# Mutating an antibody Fv against a Nitrospirota HPt domain-containing protein

The surface this antibody covered was mostly helical, with methionine, isoleucine and phenylalanine side chains lying among arginines, lysines and polar residues, plus a short loop carrying an aspartate. It belongs to an HPt domain-containing protein from Nitrospirota, and the sequence used may be just one domain.

Target: MEGGKDDGKIVVTVDSKFKDRMPKFLQSRQKDAKEMEDSVKQGDYPSIKMQGGMIKKSSETFGLEDLKNLGQAIETAANLKDSGKIKELLQQYSDYVSKLEIQC

Starting Fv: VH: EVQLVESGGGVVQPGGSLRLSCAASGFTLSFYDISWIRQAPGKGLEWVSGIYGIRGKIYYRDSVKGRFTISRDNSRKTLYLQMNSLRAEDTAVYYCARASPDLSPYGALAYWGQGTTVTVSS VL: DIVMTQTPLSLPVTPGEPASISCRSNQDLLNSYEFTLLEWYLQKPGQSPRLLIYKASERYSGVPDRFSGSGAGTDFTLRISRVEAEDVGVYYCMQSLSALLTFGQGTKVDIK

In silico complex, binder last:
Amino acid sequence: MEGGKDDGKIVVTVDSKFKDRMPKFLQSRQKDAKEMEDSVKQGDYPSIKMQGGMIKKSSETFGLEDLKNLGQAIETAANLKDSGKIKELLQQYSDYVSKLEIQC
Amino acid sequence: EVQLVESGGGVVQPGGSLRLSCAASGFTLSFYDISWIRQAPGKGLEWVSGIYGIRGKIYYRDSVKGRFTISRDNSRKTLYLQMNSLRAEDTAVYYCARASPDLSPYGALAYWGQGTTVTVSS
Amino acid sequence: DIVMTQTPLSLPVTPGEPASISCRSNQDLLNSYEFTLLEWYLQKPGQSPRLLIYKASERYSGVPDRFSGSGAGTDFTLRISRVEAEDVGVYYCMQSLSALLTFGQGTKVDIK
Repeated sequence: MEGGKDDGKIVVTVDSKFKDRMPKFLQSRQKDAKEMEDSVKQGDYPSIKMQGGMIKKSSETFGLEDLKNLGQAIETAANLKDSGKIKELLQQYSDYVSKLEIQC
Repeated sequence: EVQLVESGGGVVQPGGSLRLSCAASGFTLSFYDISWIRQAPGKGLEWVSGIYGIRGKIYYRDSVKGRFTISRDNSRKTLYLQMNSLRAEDTAVYYCARASPDLSPYGALAYWGQGTTVTVSS
Repeated sequence: DIVMTQTPLSLPVTPGEPASISCRSNQDLLNSYEFTLLEWYLQKPGQSPRLLIYKASERYSGVPDRFSGSGAGTDFTLRISRVEAEDVGVYYCMQSLSALLTFGQGTKVDIK
């Protein structure tokens, strides 16, 4: 039923030199939203800020611009301890990562 | 200002016990990974134990498991290391150190106390 | 356990000249975000350790730019481009990939 790239997928092209590293990297990102949601419940904003910053920097290395921007937004919201904004961004992040398809 | 001050060191006989304290100030103790690290005379640094983050996950090096107990009292801002069944090889300066989650997910131990000396001798 | 091995263990130096210290781990220190979790510390005589480098190559605040870290995978280097008398002490690498932190044996840097 869902065979095409446009059936809810977000297609991003990355440099072919990252072909072997990308599947594990993306799989790991699927856990980020839940981890940061747990941190919000516990008021652990330093951990959220660190995760957002790491997402930003690693995404920049791979040329994943949208993911970089989401990482930066999460980092900024955590620095301000804005739990409402963090929850909103984590929902956007989870949705984005679930739809992301990488072409090398 | 982040500060860590160790106390409770002393001289004990083998098989004895000591409790070390690390008084923390300038940060919320429960938000951070805090470790005990020791250094035997003339030797290198050796991580001993840590209590990590809000959940307080506890880790020990194998050689101290069952003998040492790390704990913290967040309201008193104090980290403890209860050391039982002490051996000559536990003789060391003991430091507490705090990780820097703004720099790295673990480690980046930017803050150390001055250390407290434990001597185990007969 | 992640084992960290430093070479050399003793490094006599002449002020004004470069120095290098090697650190090797028995496994790759890359985390799931593609950062290498390797750190360098200096313990000057009579002092507590001081963080110099984190994530293999990032200088901690206040560390002079004559200190640089490099390496990836399992092989790492700390370089001092121009050694000064105040750089005397014992240098340690440490991995922070694991919750169980482990240090190298230390490299004692001393003036010839």

The structures were all modelled, so read every contact and binding outcome as a prediction rather than a measurement. Binder residues are marked heavy or light, and numbering runs sequentially along each chain. Each trial was built on, and compared with, the best design so far, called the incumbent.

## Trial 1: light Y33L

Light Y33L, in CDR-L1, lowered predicted affinity. The tyrosine had rested against target Arg29, Gln51, Met54 and Ile55 and hydrogen-bonded to Asp32 and Gln51. Leucine keeps hydrophobic character but lacks both the flat ring and the hydroxyl. The variant could not be placed reliably, so which loss mattered was unclear.

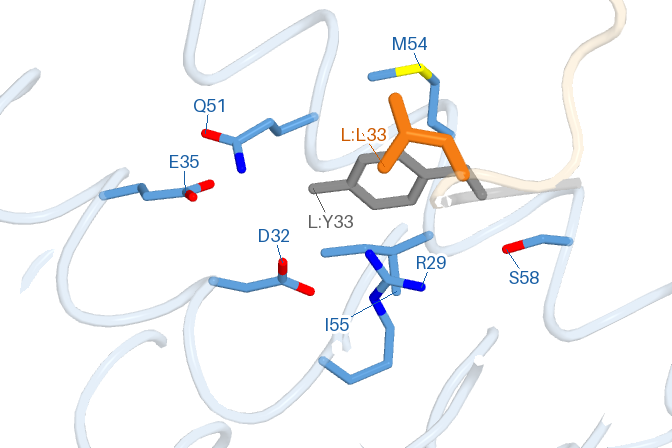
Light Y33L laid onto the earlier design's pose, with the old side chain gray, the new one orange, and target residues including Arg29, Asp32, Gln51 and Met54 blue. Here and below, any dashes link polar atoms that lie close in one sampled model; the text goes by what most predictions agree on, which may be fewer bonds.

## Trial 2: light E34F

With light E34F, also in CDR-L1, the design was expected to be a much stronger binder. Glutamate had formed a salt bridge with target Arg21 and touched Phe62. Phenylalanine gave up the charge pair and packed against target Arg21, Phe25 and Phe62, suggesting that this patch rewarded nonpolar contact more than charge matching. This became the incumbent.

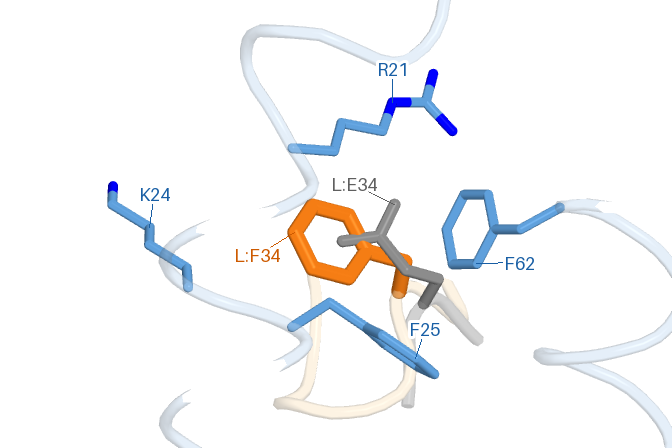
Light E34F with target Arg21, Lys24, Phe25 and Phe62.

## Trial 3: heavy I54W

The CDR-H2 mutation heavy I54W ranked lower. Isoleucine had leaned on Asp44 in the target loop. Tryptophan reached Gly43 as well, and heavy Arg55 gained a salt bridge to target Asp44. Those gains did not explain the decline, though a bulky indole may have been awkward beside a polar loop.

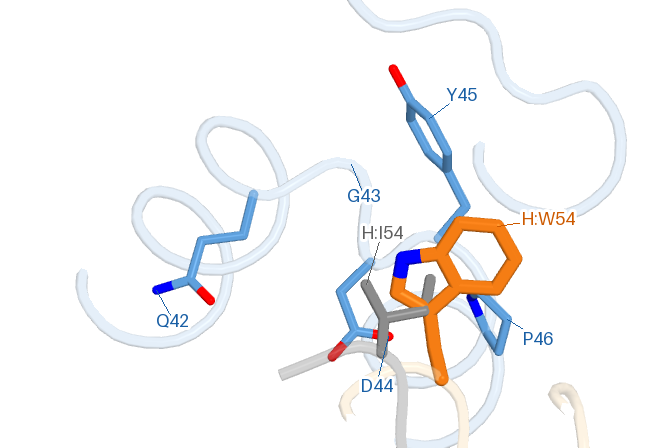
Heavy I54W with target Gln42, Gly43, Asp44 and Pro46.

## Trial 4: heavy P105F

The modelled interaction got weaker with heavy P105F in CDR-H3. Proline had sat against target Met50 and Met54, whereas phenylalanine only grazed Met50. The larger residue thus made less contact, perhaps because proline's compact, rigid ring had shaped the loop to fit.

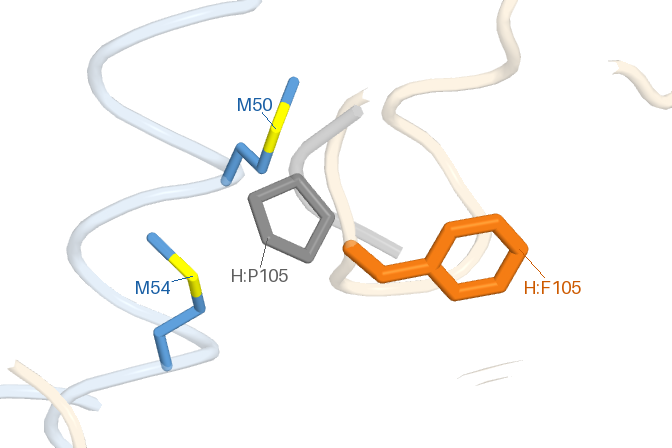
Heavy P105F beside target Met50 and Met54.

## Trial 5: light Y33E

Light Y33E left the Fv far less likely to bind, by the model. The incumbent's tyrosine covered target Arg29, Met54 and Ile55 and hydrogen-bonded to Asp32 and Gln51, while the variant had no dependable pose. Glutamate could in principle pair with the arginine, but it probably suited the hydrophobic residues and the nearby aspartate poorly.

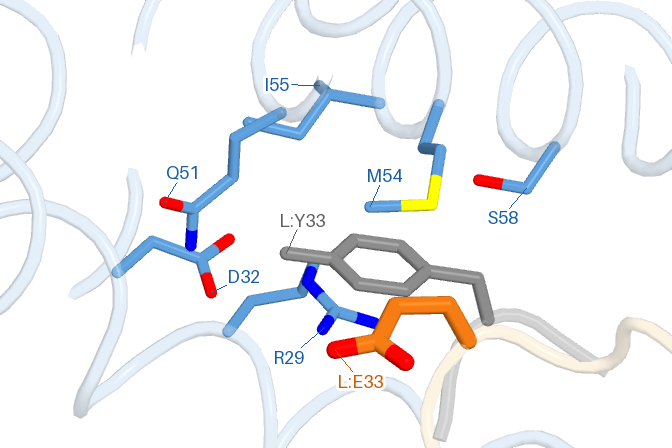
Light Y33E overlaid on the earlier pose, with target Arg29, Asp32, Met54 and Ile55.

## Trial 6: heavy D102F and light Y33F

Combining heavy D102F with light Y33F sharply lowered predicted affinity. Heavy Asp102, in CDR-H3, had made no lasting contact with the target, while the light mutation removed the hydroxyl from a tyrosine that bonded to target Asp32 and Gln51. The model settled on no clear complex, and this trial could not divide the blame between the mutations.

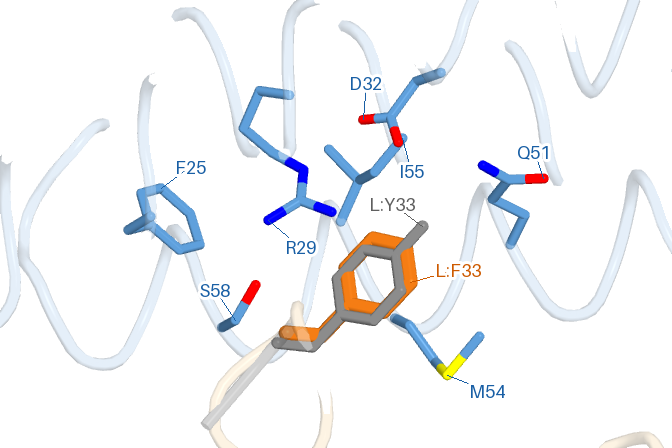
Light Y33F with target Arg29, Asp32, Gln51 and Met54.

## Trial 7: light F34Y

Light F34Y was expected to give a weaker binder. Phenylalanine had contacted target Arg21, Phe25 and Phe62. Tyrosine exchanged Phe25 for Phe18 and hydrogen-bonded to Arg21. Nearby, light Tyr33 gained packing against target Gln51, but light Ser32 lost a hydrogen bond to target Arg29. Accommodating the hydroxyl may have nudged the loop out of its better position.

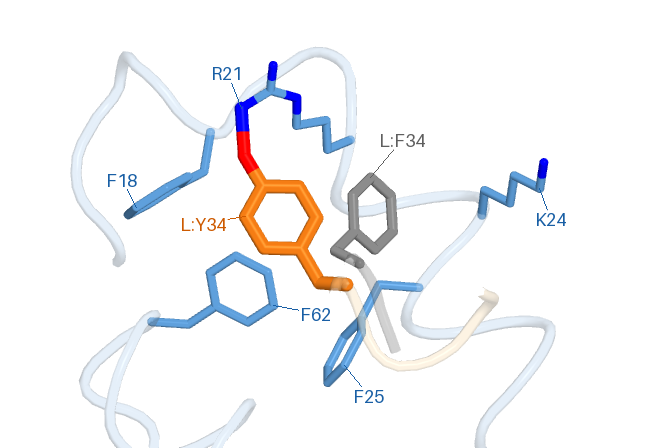
Light F34Y among target Phe18, Arg21, Phe25 and Phe62.

## Trial 8: heavy R55I and light F35S

Heavy R55I together with light F35S ranked far lower. The CDR-H2 arginine had hydrogen-bonded to target Ser39, and the CDR-L1 phenylalanine had lain against target Met54 and Lys57. No trustworthy pose emerged for the variant. Losing the polar contact, the aromatic packing or both could have been responsible.

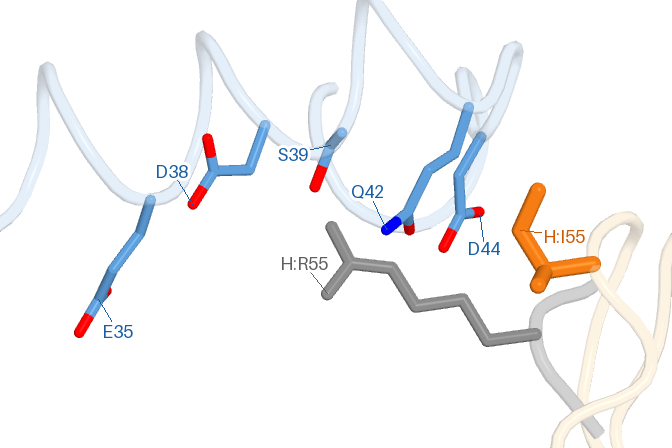
Heavy R55I with target Asp38, Ser39, Gln42 and Asp44.

## Trial 9: light N31M

Predicted affinity fell steeply with light N31M. This CDR-L1 asparagine had only brushed target Met54, and the variant's placement was uncertain, so direct contacts did not account for the drop. Asparagine often braces loops by bonding to backbone, which may have been its role here.

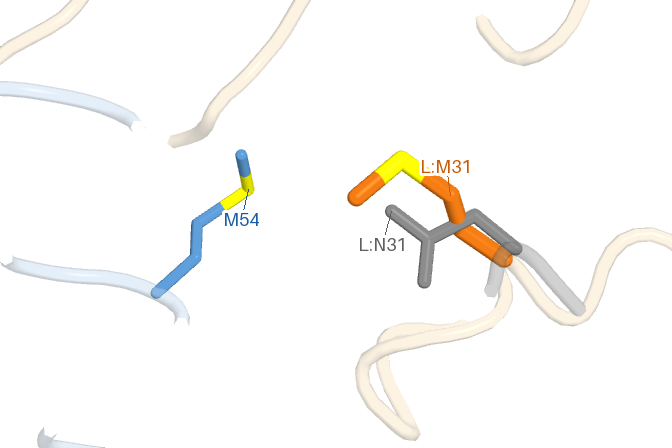
Light N31M superimposed on the earlier pose, beside target Met54.

## Trial 10: light F34A

Light F34A made the modelled interaction much weaker. Alanine still touched target Arg21 and Phe62 and added a backbone hydrogen bond to Arg21, but it no longer reached Phe25. Light Leu30 gained a backbone bond to target Lys24, while light Ser32 and Tyr33 lost hydrogen bonds to target Arg29 and Asp32, respectively. The ring seemed to help position its neighbours as well as fill space.

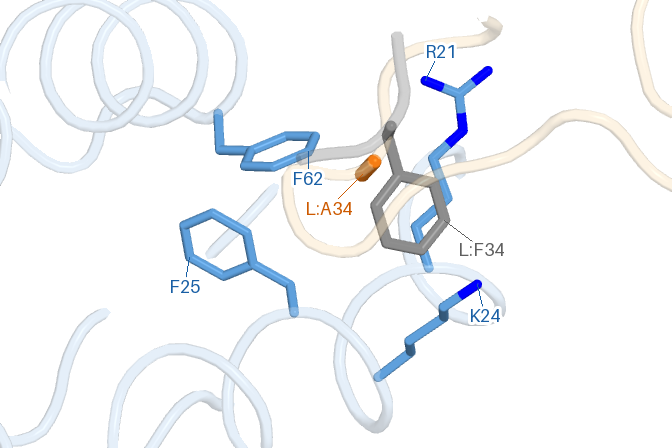
Light F34A with target Arg21, Lys24, Phe25 and Phe62.

## Trial 11: heavy I54V

Heavy I54V made the Fv far more likely to bind, by the model. Valine kept isoleucine's contact with target Asp44 and added Pro46, and heavy Arg55 formed a salt bridge to target Asp44. That bridge had also appeared with tryptophan, so it was unlikely to be the whole explanation. The smaller side chain plausibly fitted the loop better. This design became the incumbent, with light E34F carried along.

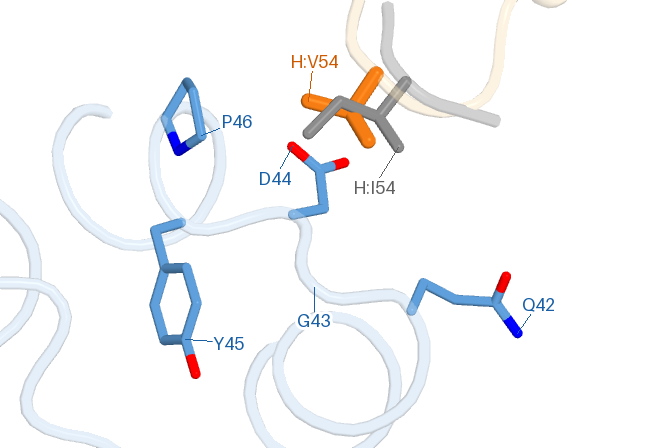
Heavy I54V with target Gln42, Gly43, Asp44 and Pro46.

## Trial 12: light K55S

Predicted affinity was essentially unchanged by light K55S in CDR-L2. Lysine had stood near the similarly charged target Lys57, whereas serine made no persistent contact. Heavy Pro101 picked up target Met50, and heavy Arg55 lost its packing against target Gln42. Either the repulsion was mild or these shifts cancelled out, and the incumbent kept its lysine.

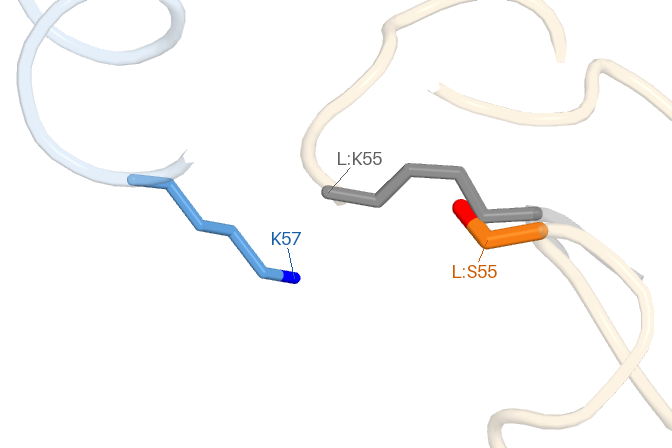
Light K55S near target Lys57.

## Trial 13: heavy F31G and light Y33F

Pairing heavy F31G with light Y33F raised predicted affinity. In CDR-H1, heavy Phe31 had packed against target Pro46, which glycine hardly reached. Light Phe33 kept the ring's contacts with target Arg29, Met54 and Ile55 but lost the hydrogen bond to Gln51. The bond to target Asp32 was already absent in the incumbent.

These losses did not explain the gain, and neither mutation was tested alone. Set beside trial 6, the result suggested that the hydroxyl was dispensable in at least one context. Both mutations entered the incumbent.

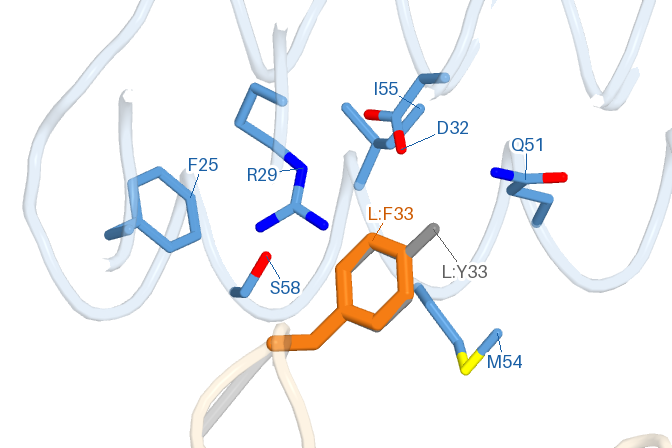
Light Y33F with target Arg29, Gln51, Met54 and Ile55.

## Trial 14: heavy P105E

Heavy P105E ranked below the incumbent. Like proline, glutamate lay against target Met50 and Met54, so the contacts alone did not reveal the cost. A charge beside methionines is likely unfavourable, and loss of proline's backbone constraint would fit both this result and the earlier one with phenylalanine.

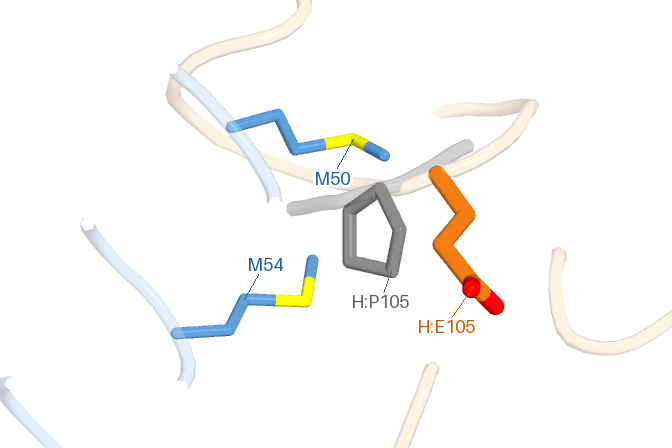
Heavy P105E beside target Met50 and Met54.

## Trial 15: light S32D

With light S32D in CDR-L1, the design was expected to be a weaker binder. Serine had hydrogen-bonded to target Arg29 through both backbone and side chain. Aspartate kept only the backbone bond and touched target Ser28, while light Phe33 gained contact with target Gln51. No salt bridge to the arginine appeared, so the small hydroxyl probably had the better geometry.

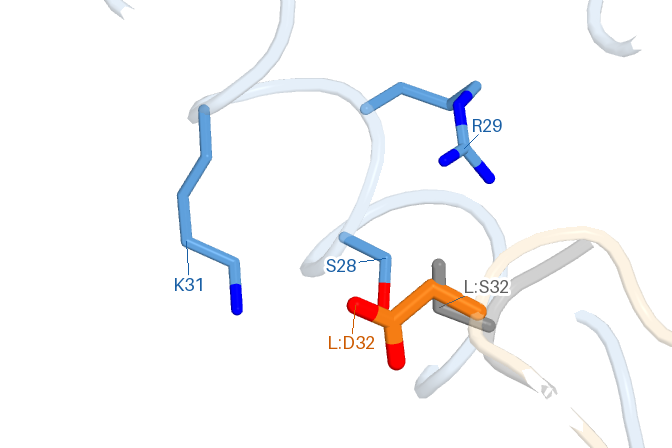
Light S32D with target Ser28, Arg29 and Lys31.

## The resulting design

The best design came from trial 13 and carried heavy F31G, heavy I54V, light Y33F and light E34F. It ranked far higher than the starting Fv, and its interface was predicted with confidence.

Final Fv: VH: EVQLVESGGGVVQPGGSLRLSCAASGFTLSGYDISWIRQAPGKGLEWVSGIYGVRGKIYYRDSVKGRFTISRDNSRKTLYLQMNSLRAEDTAVYYCARASPDLSPYGALAYWGQGTTVTVSS VL: DIVMTQTPLSLPVTPGEPASISCRSNQDLLNSFFFTLLEWYLQKPGQSPRLLIYKASERYSGVPDRFSGSGAGTDFTLRISRVEAEDVGVYYCMQSLSALLTFGQGTKVDIK

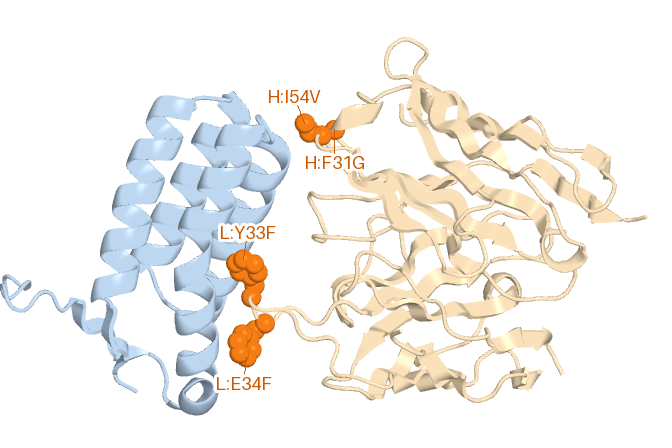
The whole final complex, with the target pale blue, the binder pale orange and side chains that differ from the start as orange spheres.

## What this target wanted from a binder

The predictions favored an aromatic run in CDR-L1 across the target helices. Light Phe33 covered target Arg29, Met54 and Ile55; light Phe34 met target Arg21, Lys24, Phe25 and Phe62; and light Phe35, never mutated alone, lay against target Met54, Lys57 and Ser58. At light 34, phenylalanine outranked glutamate, tyrosine and alanine, and was the only one to pack against target Phe25. Just before this run, the model preferred small, neutral polar residues: light Asn31, and light Ser32 bonding to target Arg29.

On the heavy chain, it favored proline at 105 against target Met50 and Met54, and a compact valine at 54 against target Asp44 and Pro46. Heavy Arg55 supplied polar contacts to target Ser39 and Asp44.

The predictions argued against acidic residues at light 32 to 34 or heavy 105, removing the rings at light 33 or 34, and bulky aromatics at heavy 54 or 105. An added salt bridge or hydrogen bond did not by itself ensure higher predicted affinity, and the largest gains came from nonpolar side chains that appeared to fit their patch.